Side-chain replacements in a nanobody modelled against a MoaD/ThiS family protein

The target was a MoaD/ThiS family protein from Litoribacter.

Target sequence: MEIILNNTPKSLPQYEQISAAELVSVTFPNNGKGIALAIENQVIPRNKWTETIIRDSAKVVVFKATQGG

Starting nanobody, numbered sequentially along the chain: QVQLVESGGGSVQAGGSLRLSCAASGNTGSVNSYGWFRQGPGKEREGVASILVKFGRAYYTDSVKGRFTISQDNAKNTIYLQMNSLKPEDTAMYFCAGFIYDLLSDNPKGYTSYWGRGTQVTVSS

Predicted starting complex, target first:
């Protein structure tokens, strides 16, 4: 499938859909510690990542939570 | 470096079964997904099945759902593809692949892939 990640098309050739938790685990080595996730302009709380399904052409934004370092 | 070696290919009658194996070696700790791909005569390479190492969740292309099963054996560092109810259209070179996704890099694909040499599967009618 293809998604729009931070306004850039990215290819996931092995998947037709994945959970937000799965996307984060393949994207970040620390299970997304210190990051926030939004899908279709809706912030997804970390405790919802496992049940949230990302489909083809989804608009996904990942960004660091502001913490001062 | 990740090295992938497929085995278990061969010739079989339609309706038969084969089990492919993929032995992974080298720097496998960075691999977050394995998959099987195939390329038939005169066709583009297509994904068949994949598995997420951390979650163990399997994904299949529609043409093989219910017939093929991907699995992993962490003790042997080996990925399997059980192929049942084989059809002549399943005839292809089957490749094991390992993926390291890095979707936030400047790499336009967002991943690095490693590939085996392939194993031939031929299904006769």
């Amino acid at each position: 499938m293809e998604i729009i990640l931070n306004n850039t098309p990215k290819s996931l050739p092995q998947y037709e859909q994945i959970s937000a938790a799965e996307l984060v685990s393949v994207t970040f080595p620390n299970n997304g510690k210190g990051i926030a996730l939004a899908i279709e302009n809706q912030v997804i709380p970390r405790n919802k990542w496992t049940e949230t399904i990302i489909r083809d052409s989804a608009k996904v934004v990942v960004f660091k939570a502001t913490q001062g370092g | 470096q990740v090295q992938l070696v497929e085995s278990g290919g061969g010739s079989v009658q339609a309706g038969g079964s084969l089990r492919l194996s993929c032995a992974a070696s080298g720097n496998t700790g960075s691999v977050n997904s394995y998959g099987w791909f195939r390329q038939g005569p005169g066709k583009e390479r297509e994904g068949v099945a994949s598995i997420l190492v951390k979650f163990g969740r399997a994904y299949y292309t529609d043409s093989v759902k219910g017939r093929f099963t991907i699995s992993q054996d962490n003790a042997k560092n080996t990925i399997y593809l059980q192929m049942n109810s084989l059809k002549p259209e399943d005839t292809a070179m089957y490749f094991c692949a390992g993926f390291i996704y890095d979707l936030l890099s400047d790499n336009p694909k967002g991943y690095t892939s490693y590939w085996g040499r392939g194993t031939q599967v031929t299904v006769s009618s």

All structures and binding outcomes described here are computed predictions, and no affinity was measured.

Trial 1 introduced Ser33Arg in CDR1 and Phe99Leu in CDR3 of the binder, and the pair was predicted to diminish binding relative to the starting design. Ser33 had hydrogen-bonded to target Gln14 and Tyr15, while Phe99 lay against Pro13 and Gln14 in the same target loop. The variant could not be placed reliably. Arginine may have been too long, or leucine a poor substitute for a flat ring, but the effects were not separated.

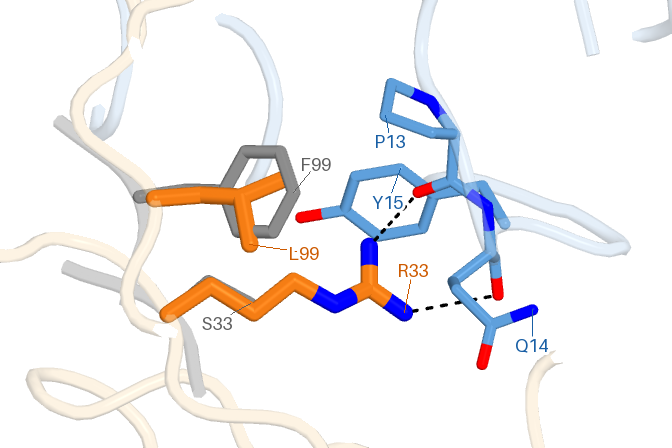
Ser33Arg and Phe99Leu near target Pro13, Gln14 and Tyr15, with old side chains in gray, new ones in orange and target residues in blue. The close-ups each come from a single predicted structure, whose polar contacts are dashed; the text goes by what most predictions agree on, which may be fewer bonds.

Trial 2 made the CDR2 replacement Ser50Glu, and predicted affinity was lower. The small serine had sat against target Gln14. No dependable model of the new complex emerged, but a longer, charged side chain would plausibly be hard to accommodate so close to the target loop.

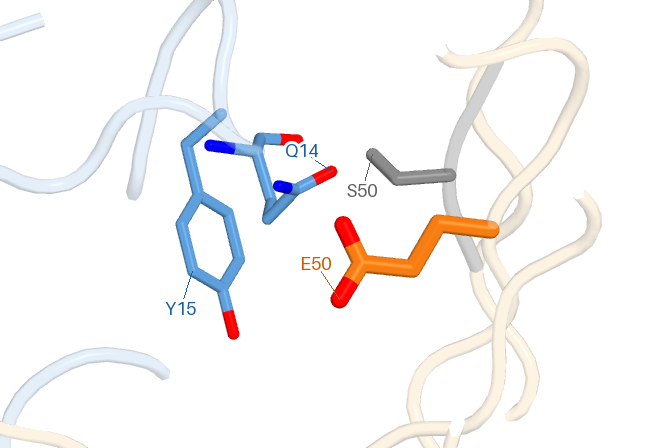
Ser50Glu beside target Gln14 and Tyr15.

In trial 3, Tyr59Ser in CDR2 gave what was expected to be a weaker binder. Tyr59 had both rested on target Tyr15 and hydrogen-bonded to Glu22 in the target helix. The variant's contacts were uncertain, although serine, despite its hydroxyl, was probably too short to do both jobs.

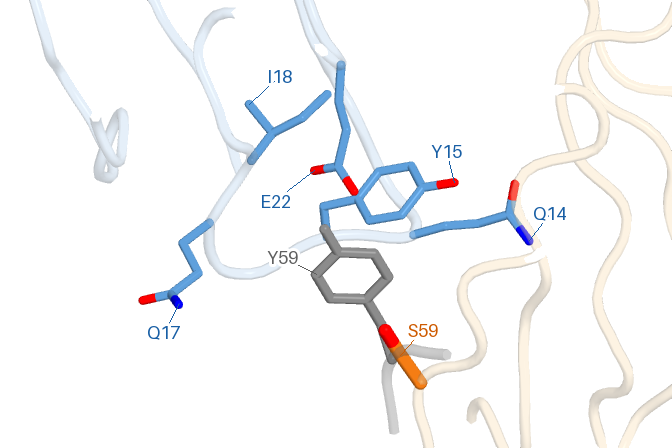
Tyr59Ser with target Tyr15, Glu22 and their neighbors.

Trial 4 combined Tyr101Arg and Tyr111Asp in CDR3, which were predicted to diminish binding greatly. Tyr101 had touched target Leu12, Pro13, Tyr15 and Val26 and hydrogen-bonded to Gln14, and Tyr111 had covered Pro13. The modelling did not settle on a binding position. Exchanging two rings for charged groups probably suited this largely nonpolar surface badly.

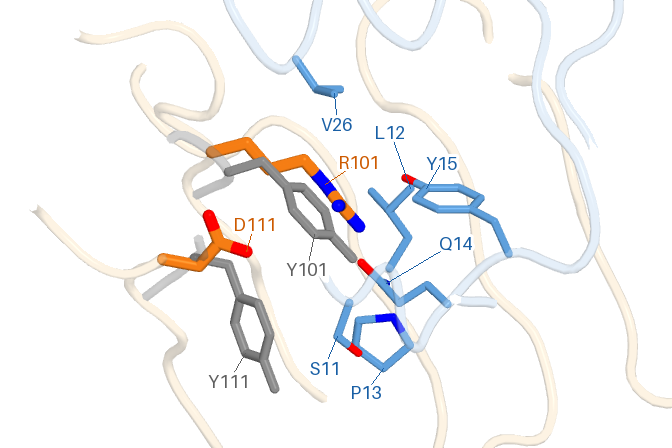
Tyr101Arg and Tyr111Asp, overlaid on the earlier design's pose, near target Leu12, Pro13, Gln14, Tyr15 and Val26.

Trial 5 placed Tyr101Asn and Tyr111Gln at the same positions, and predicted affinity again fell below that of the starting design, though less steeply. This complex was also unresolved. Neutral amides can form hydrogen bonds but lack a ring's broad face, so lost packing around target Pro13, and not charge alone, may explain both trials.

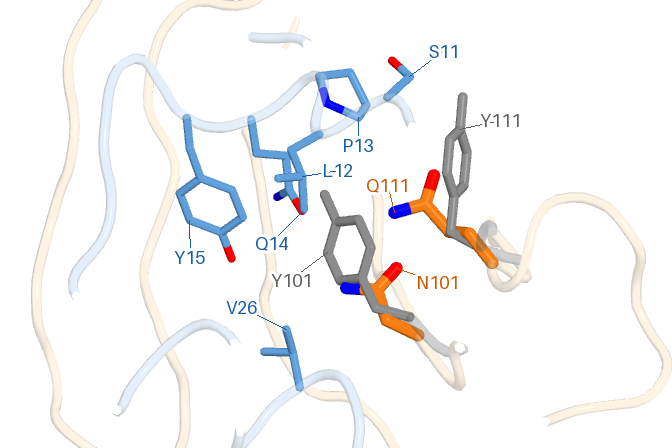
Tyr101Asn and Tyr111Gln, overlaid on the earlier design's pose, near target Leu12, Pro13, Gln14, Tyr15 and Val26.

Trial 6 paired Tyr34His in CDR1 with Tyr111Val, and the variant was expected to be a weaker binder. Tyr34 had bonded to target Gln14 through its backbone, which histidine could in principle also do, whereas valine offered less surface to target Pro13 than tyrosine. Without a trustworthy structure, neither replacement could be singled out.

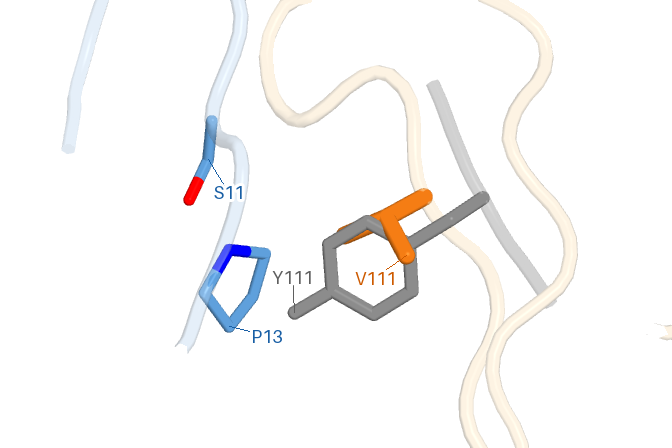
Tyr111Val beside target Ser11 and Pro13.

The CDR3 replacement Leu103Tyr, in trial 7, was predicted to diminish binding. Leu103 had nestled against Leu5 in a target strand while its backbone hydrogen-bonded to target Lys10. The new arrangement was uncertain, but a larger, rigid ring may have fitted poorly where the two chains ran so close together.

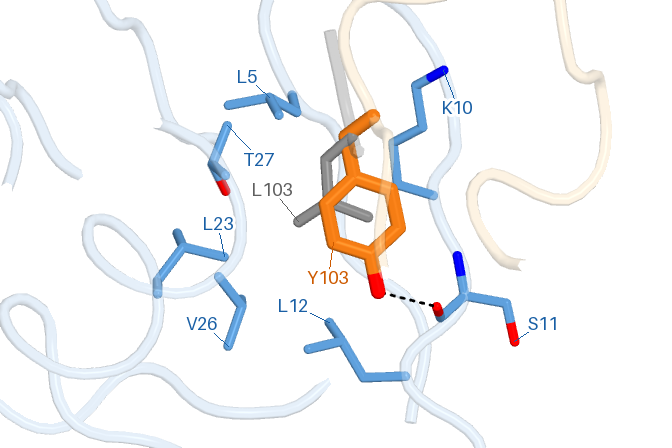
Leu103Tyr among target residues including Leu5, Lys10 and Leu12.

Trial 8 combined Gly35Phe in CDR1 with Tyr59Thr, and predicted affinity was lower. Gly35 had only grazed target Gln14, and a phenyl ring there might have crowded the loop. Threonine, like serine, probably could not span target Tyr15 and Glu22. The variant had no well-defined pose, and either replacement could have been responsible.

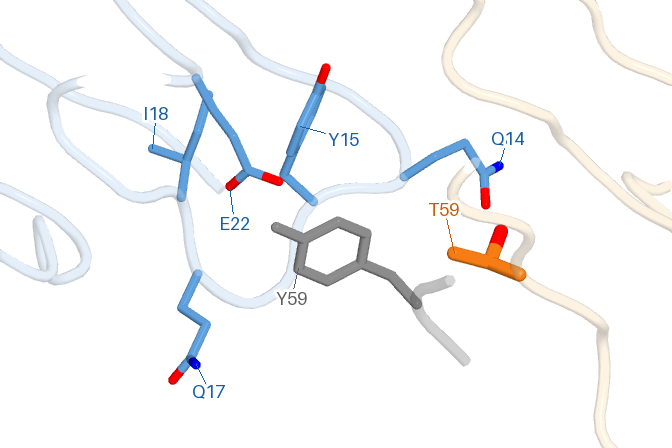
Tyr59Thr with target Tyr15, Glu22 and their neighbors.

In trial 9, Tyr111Gly alone was expected to give a weaker binder. Glycine left no side chain to cover target Pro13 and may also have loosened CDR3. Although the complex was not modelled with certainty, this isolated replacement suggested that the ring mattered, in keeping with the paired trials at this position.

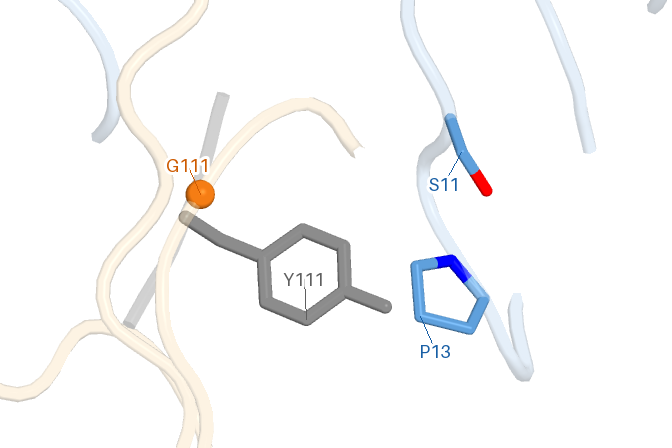
Tyr111Gly beside target Ser11 and Pro13.

Trial 10 introduced Gly35Leu together with Asp102Ile in CDR3, and these were predicted to diminish binding. Gly35 lay just within reach of target Gln14, and Asp102 had no persistent contact with the target. The old contacts therefore explained little, and the new ones were undetermined. Crowding at binder position 35 was possible, as with phenylalanine, but was never tested alone.

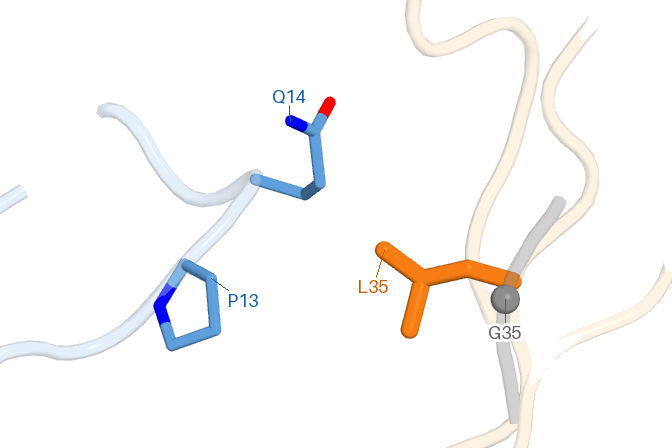
Gly35Leu near target Pro13 and Gln14.

With Asn32Tyr in CDR1 and Leu103Trp, trial 11 had lower predicted affinity. Asn32 had leaned on Val26 of the target helix, and Leu103 on target Leu5. No reliable pose was found. Tryptophan may have met the same shortage of room as tyrosine at binder position 103, although the ring added at position 32 could also have contributed. The starting design remained the running best.

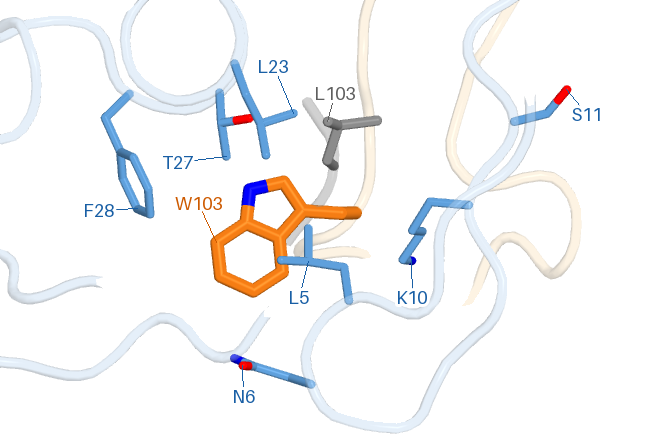
Leu103Trp among target residues including Leu5, Lys10, Thr27 and Phe28.

Trial 12 made the replacement Tyr59His, which was predicted to boost binding and became the running best. Like tyrosine, histidine lay against target Tyr15 and hydrogen-bonded to Glu22, so the contacts alone did not explain the gain. Histidine kept the combination of ring and hydrogen-bond donor that serine and threonine lacked, and its shorter reach may have fitted the space better than tyrosine's.

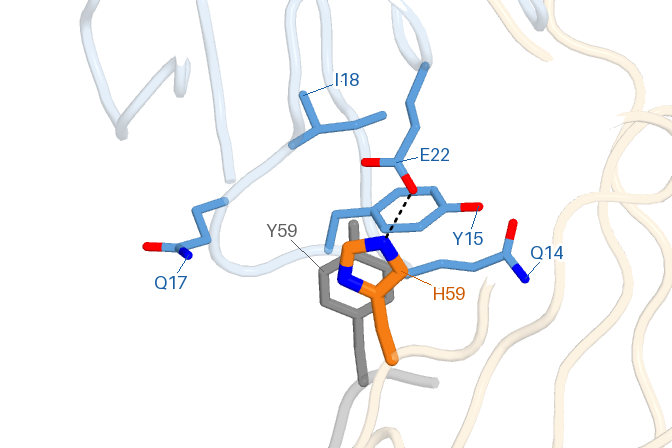
Tyr59His with target Tyr15, Ile18, Glu22 and their neighbors.

Trial 13 added Tyr34Thr and the CDR2 replacement Leu52Phe to the His59 design, and predicted affinity was much higher. Thr34 preserved the backbone hydrogen bond to target Gln14. Phe52 retained leucine's contacts with target Tyr15, Glu22 and Val26, reached Ile18 as well, and formed a backbone hydrogen bond to Tyr15. Nearby, binder Ser50 bonded to the backbone of target Gln14, the backbone of binder Ile51 bonded to target Tyr15, and His59 also met target Ile18. Binder Arg57, Tyr101 and Leu103 lost packing against target Glu22, Tyr15 and Leu12, respectively.

The larger ring may have filled the space between the target's loop and helix, with CDR2 settling closer to the loop, but the two replacements were not tested apart. Both were carried into the new running best.

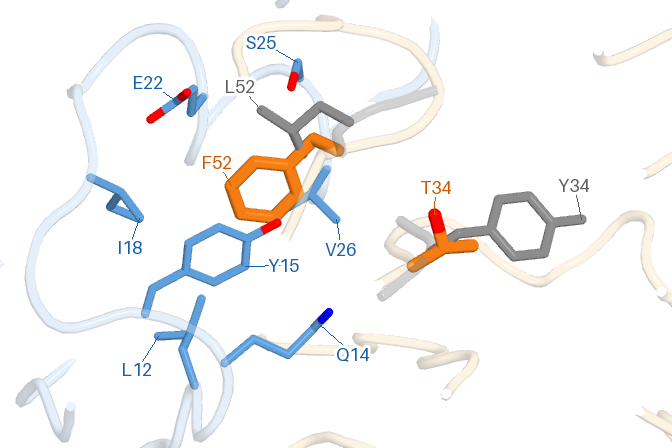
Leu52Phe and Tyr34Thr with target residues including Gln14, Tyr15, Ile18, Glu22 and Val26.

Trial 14 introduced Ser50Ala together with Gly110Tyr in CDR3, and the result was expected to be a stronger binder. Alanine gave up serine's hydrogen bond to the backbone of target Gln14 but stayed against Gln14 and Tyr15, consistent with a site suited to small side chains. Gly110 had scarcely reached target Lys10, whereas Tyr110 lay along Lys10 and Ser11 and hydrogen-bonded to the Ser11 backbone. Binder His59 gained a bond to the backbone of target Gln17. In exchange, binder Leu103 left target Leu5, and binder Asn107 and Lys109 lost backbone hydrogen bonds to target Lys10 and Ser11, respectively.

Broader coverage of the target strand may have outweighed these losses, though the credit could not be divided. Both replacements were kept in the running best.

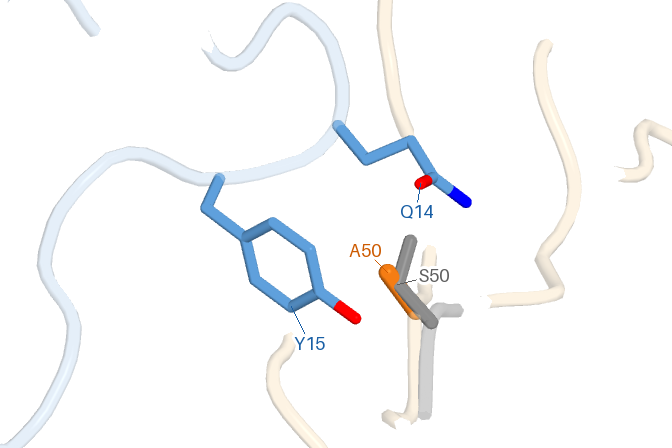
Ser50Ala beside target Gln14 and Tyr15.

In trial 15, His59Tyr restored the original residue and was predicted to diminish binding greatly. His59 had by then been touching target Tyr15, Ile18 and Glu22 and hydrogen-bonding to both Glu22 and the Gln17 backbone. The tyrosine variant could not be positioned with confidence. The longer side chain, tolerated in the starting design, probably fitted the remodelled interface poorly, and His59 was retained.

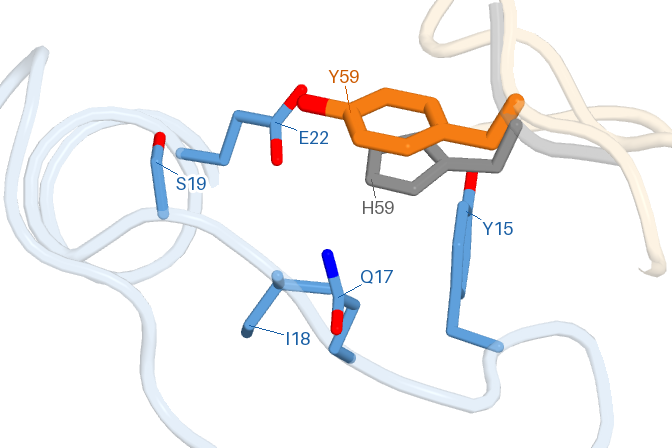
His59Tyr, overlaid on the earlier design's pose, near target Tyr15, Gln17, Ile18, Ser19 and Glu22.

Trial 16 placed Leu104Tyr and Ser105Tyr in CDR3, and predicted affinity was lower than for the running best. Leu104 had occupied a hydrophobic patch formed by target Leu5, Thr27, Phe28 and Val62, of which Tyr104 touched only Thr27 and Phe28. Tyr105 kept serine's backbone hydrogen bond to target Lys10 and added nothing further. Binder Leu103 gained packing and a backbone hydrogen bond with target Val26, while binder Tyr101 lost packing against target Gln14. This suggested that CDR3 had shifted, perhaps because tyrosine could not sit in the patch as leucine had. Neither replacement was kept.

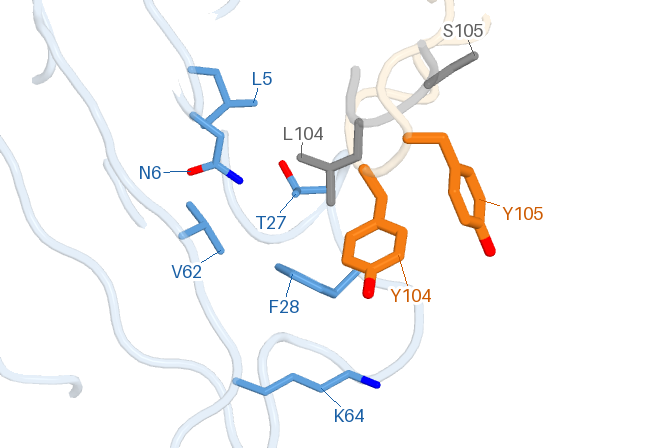
Leu104Tyr and Ser105Tyr near target residues including Leu5, Thr27, Phe28 and Val62.

The best design overall came from trial 14 and carried Tyr34Thr, Ser50Ala, Leu52Phe, Tyr59His and Gly110Tyr. Its interface was modelled with confidence, and its predicted affinity was much higher than that of the starting nanobody.

Final sequence: QVQLVESGGGSVQAGGSLRLSCAASGNTGSVNSTGWFRQGPGKEREGVAAIFVKFGRAHYTDSVKGRFTISQDNAKNTIYLQMNSLKPEDTAMYFCAGFIYDLLSDNPKYYTSYWGRGTQVTVSS

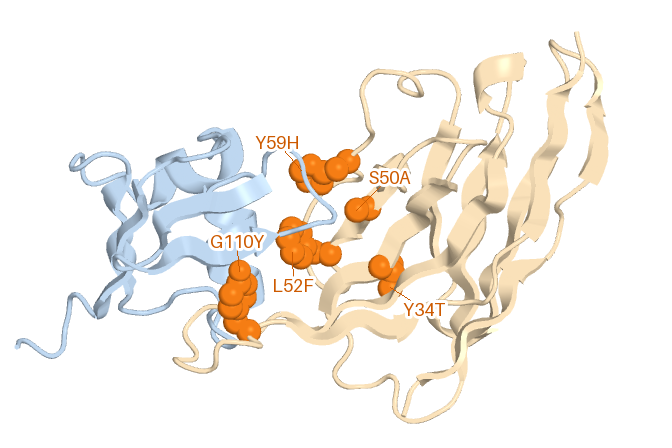
The whole final complex, with the target in pale blue, the binder in pale orange and side chains that differ from the start as orange spheres.

The predictions favored a binder that enclosed the target loop from Pro13 to Tyr15 while reaching the neighboring helix and strand. Around that loop they favored aromatic rings at binder positions 99, 101 and 111, small residues at 33, 35 and 50, and a backbone hydrogen bond from position 34, occupied by threonine. Between target Tyr15, Ile18 and Glu22, they favored phenylalanine at binder position 52 and the compact, hydrogen-bonding ring of histidine at 59. Along the strand they favored tyrosine at binder position 110 and leucines at 103 and 104, with the backbones of 103 and 105 bonded to target Lys10. Support was most direct at positions 50, 59, 103 and 111, which were changed singly, and otherwise rested on paired replacements.

The changes to avoid, on the same predictions, were long or bulky side chains at the small positions beside target Gln14, charged or smaller residues in place of the rings on target Pro13, a short side chain or tyrosine in place of binder His59, and aromatic rings in place of the two CDR3 leucines.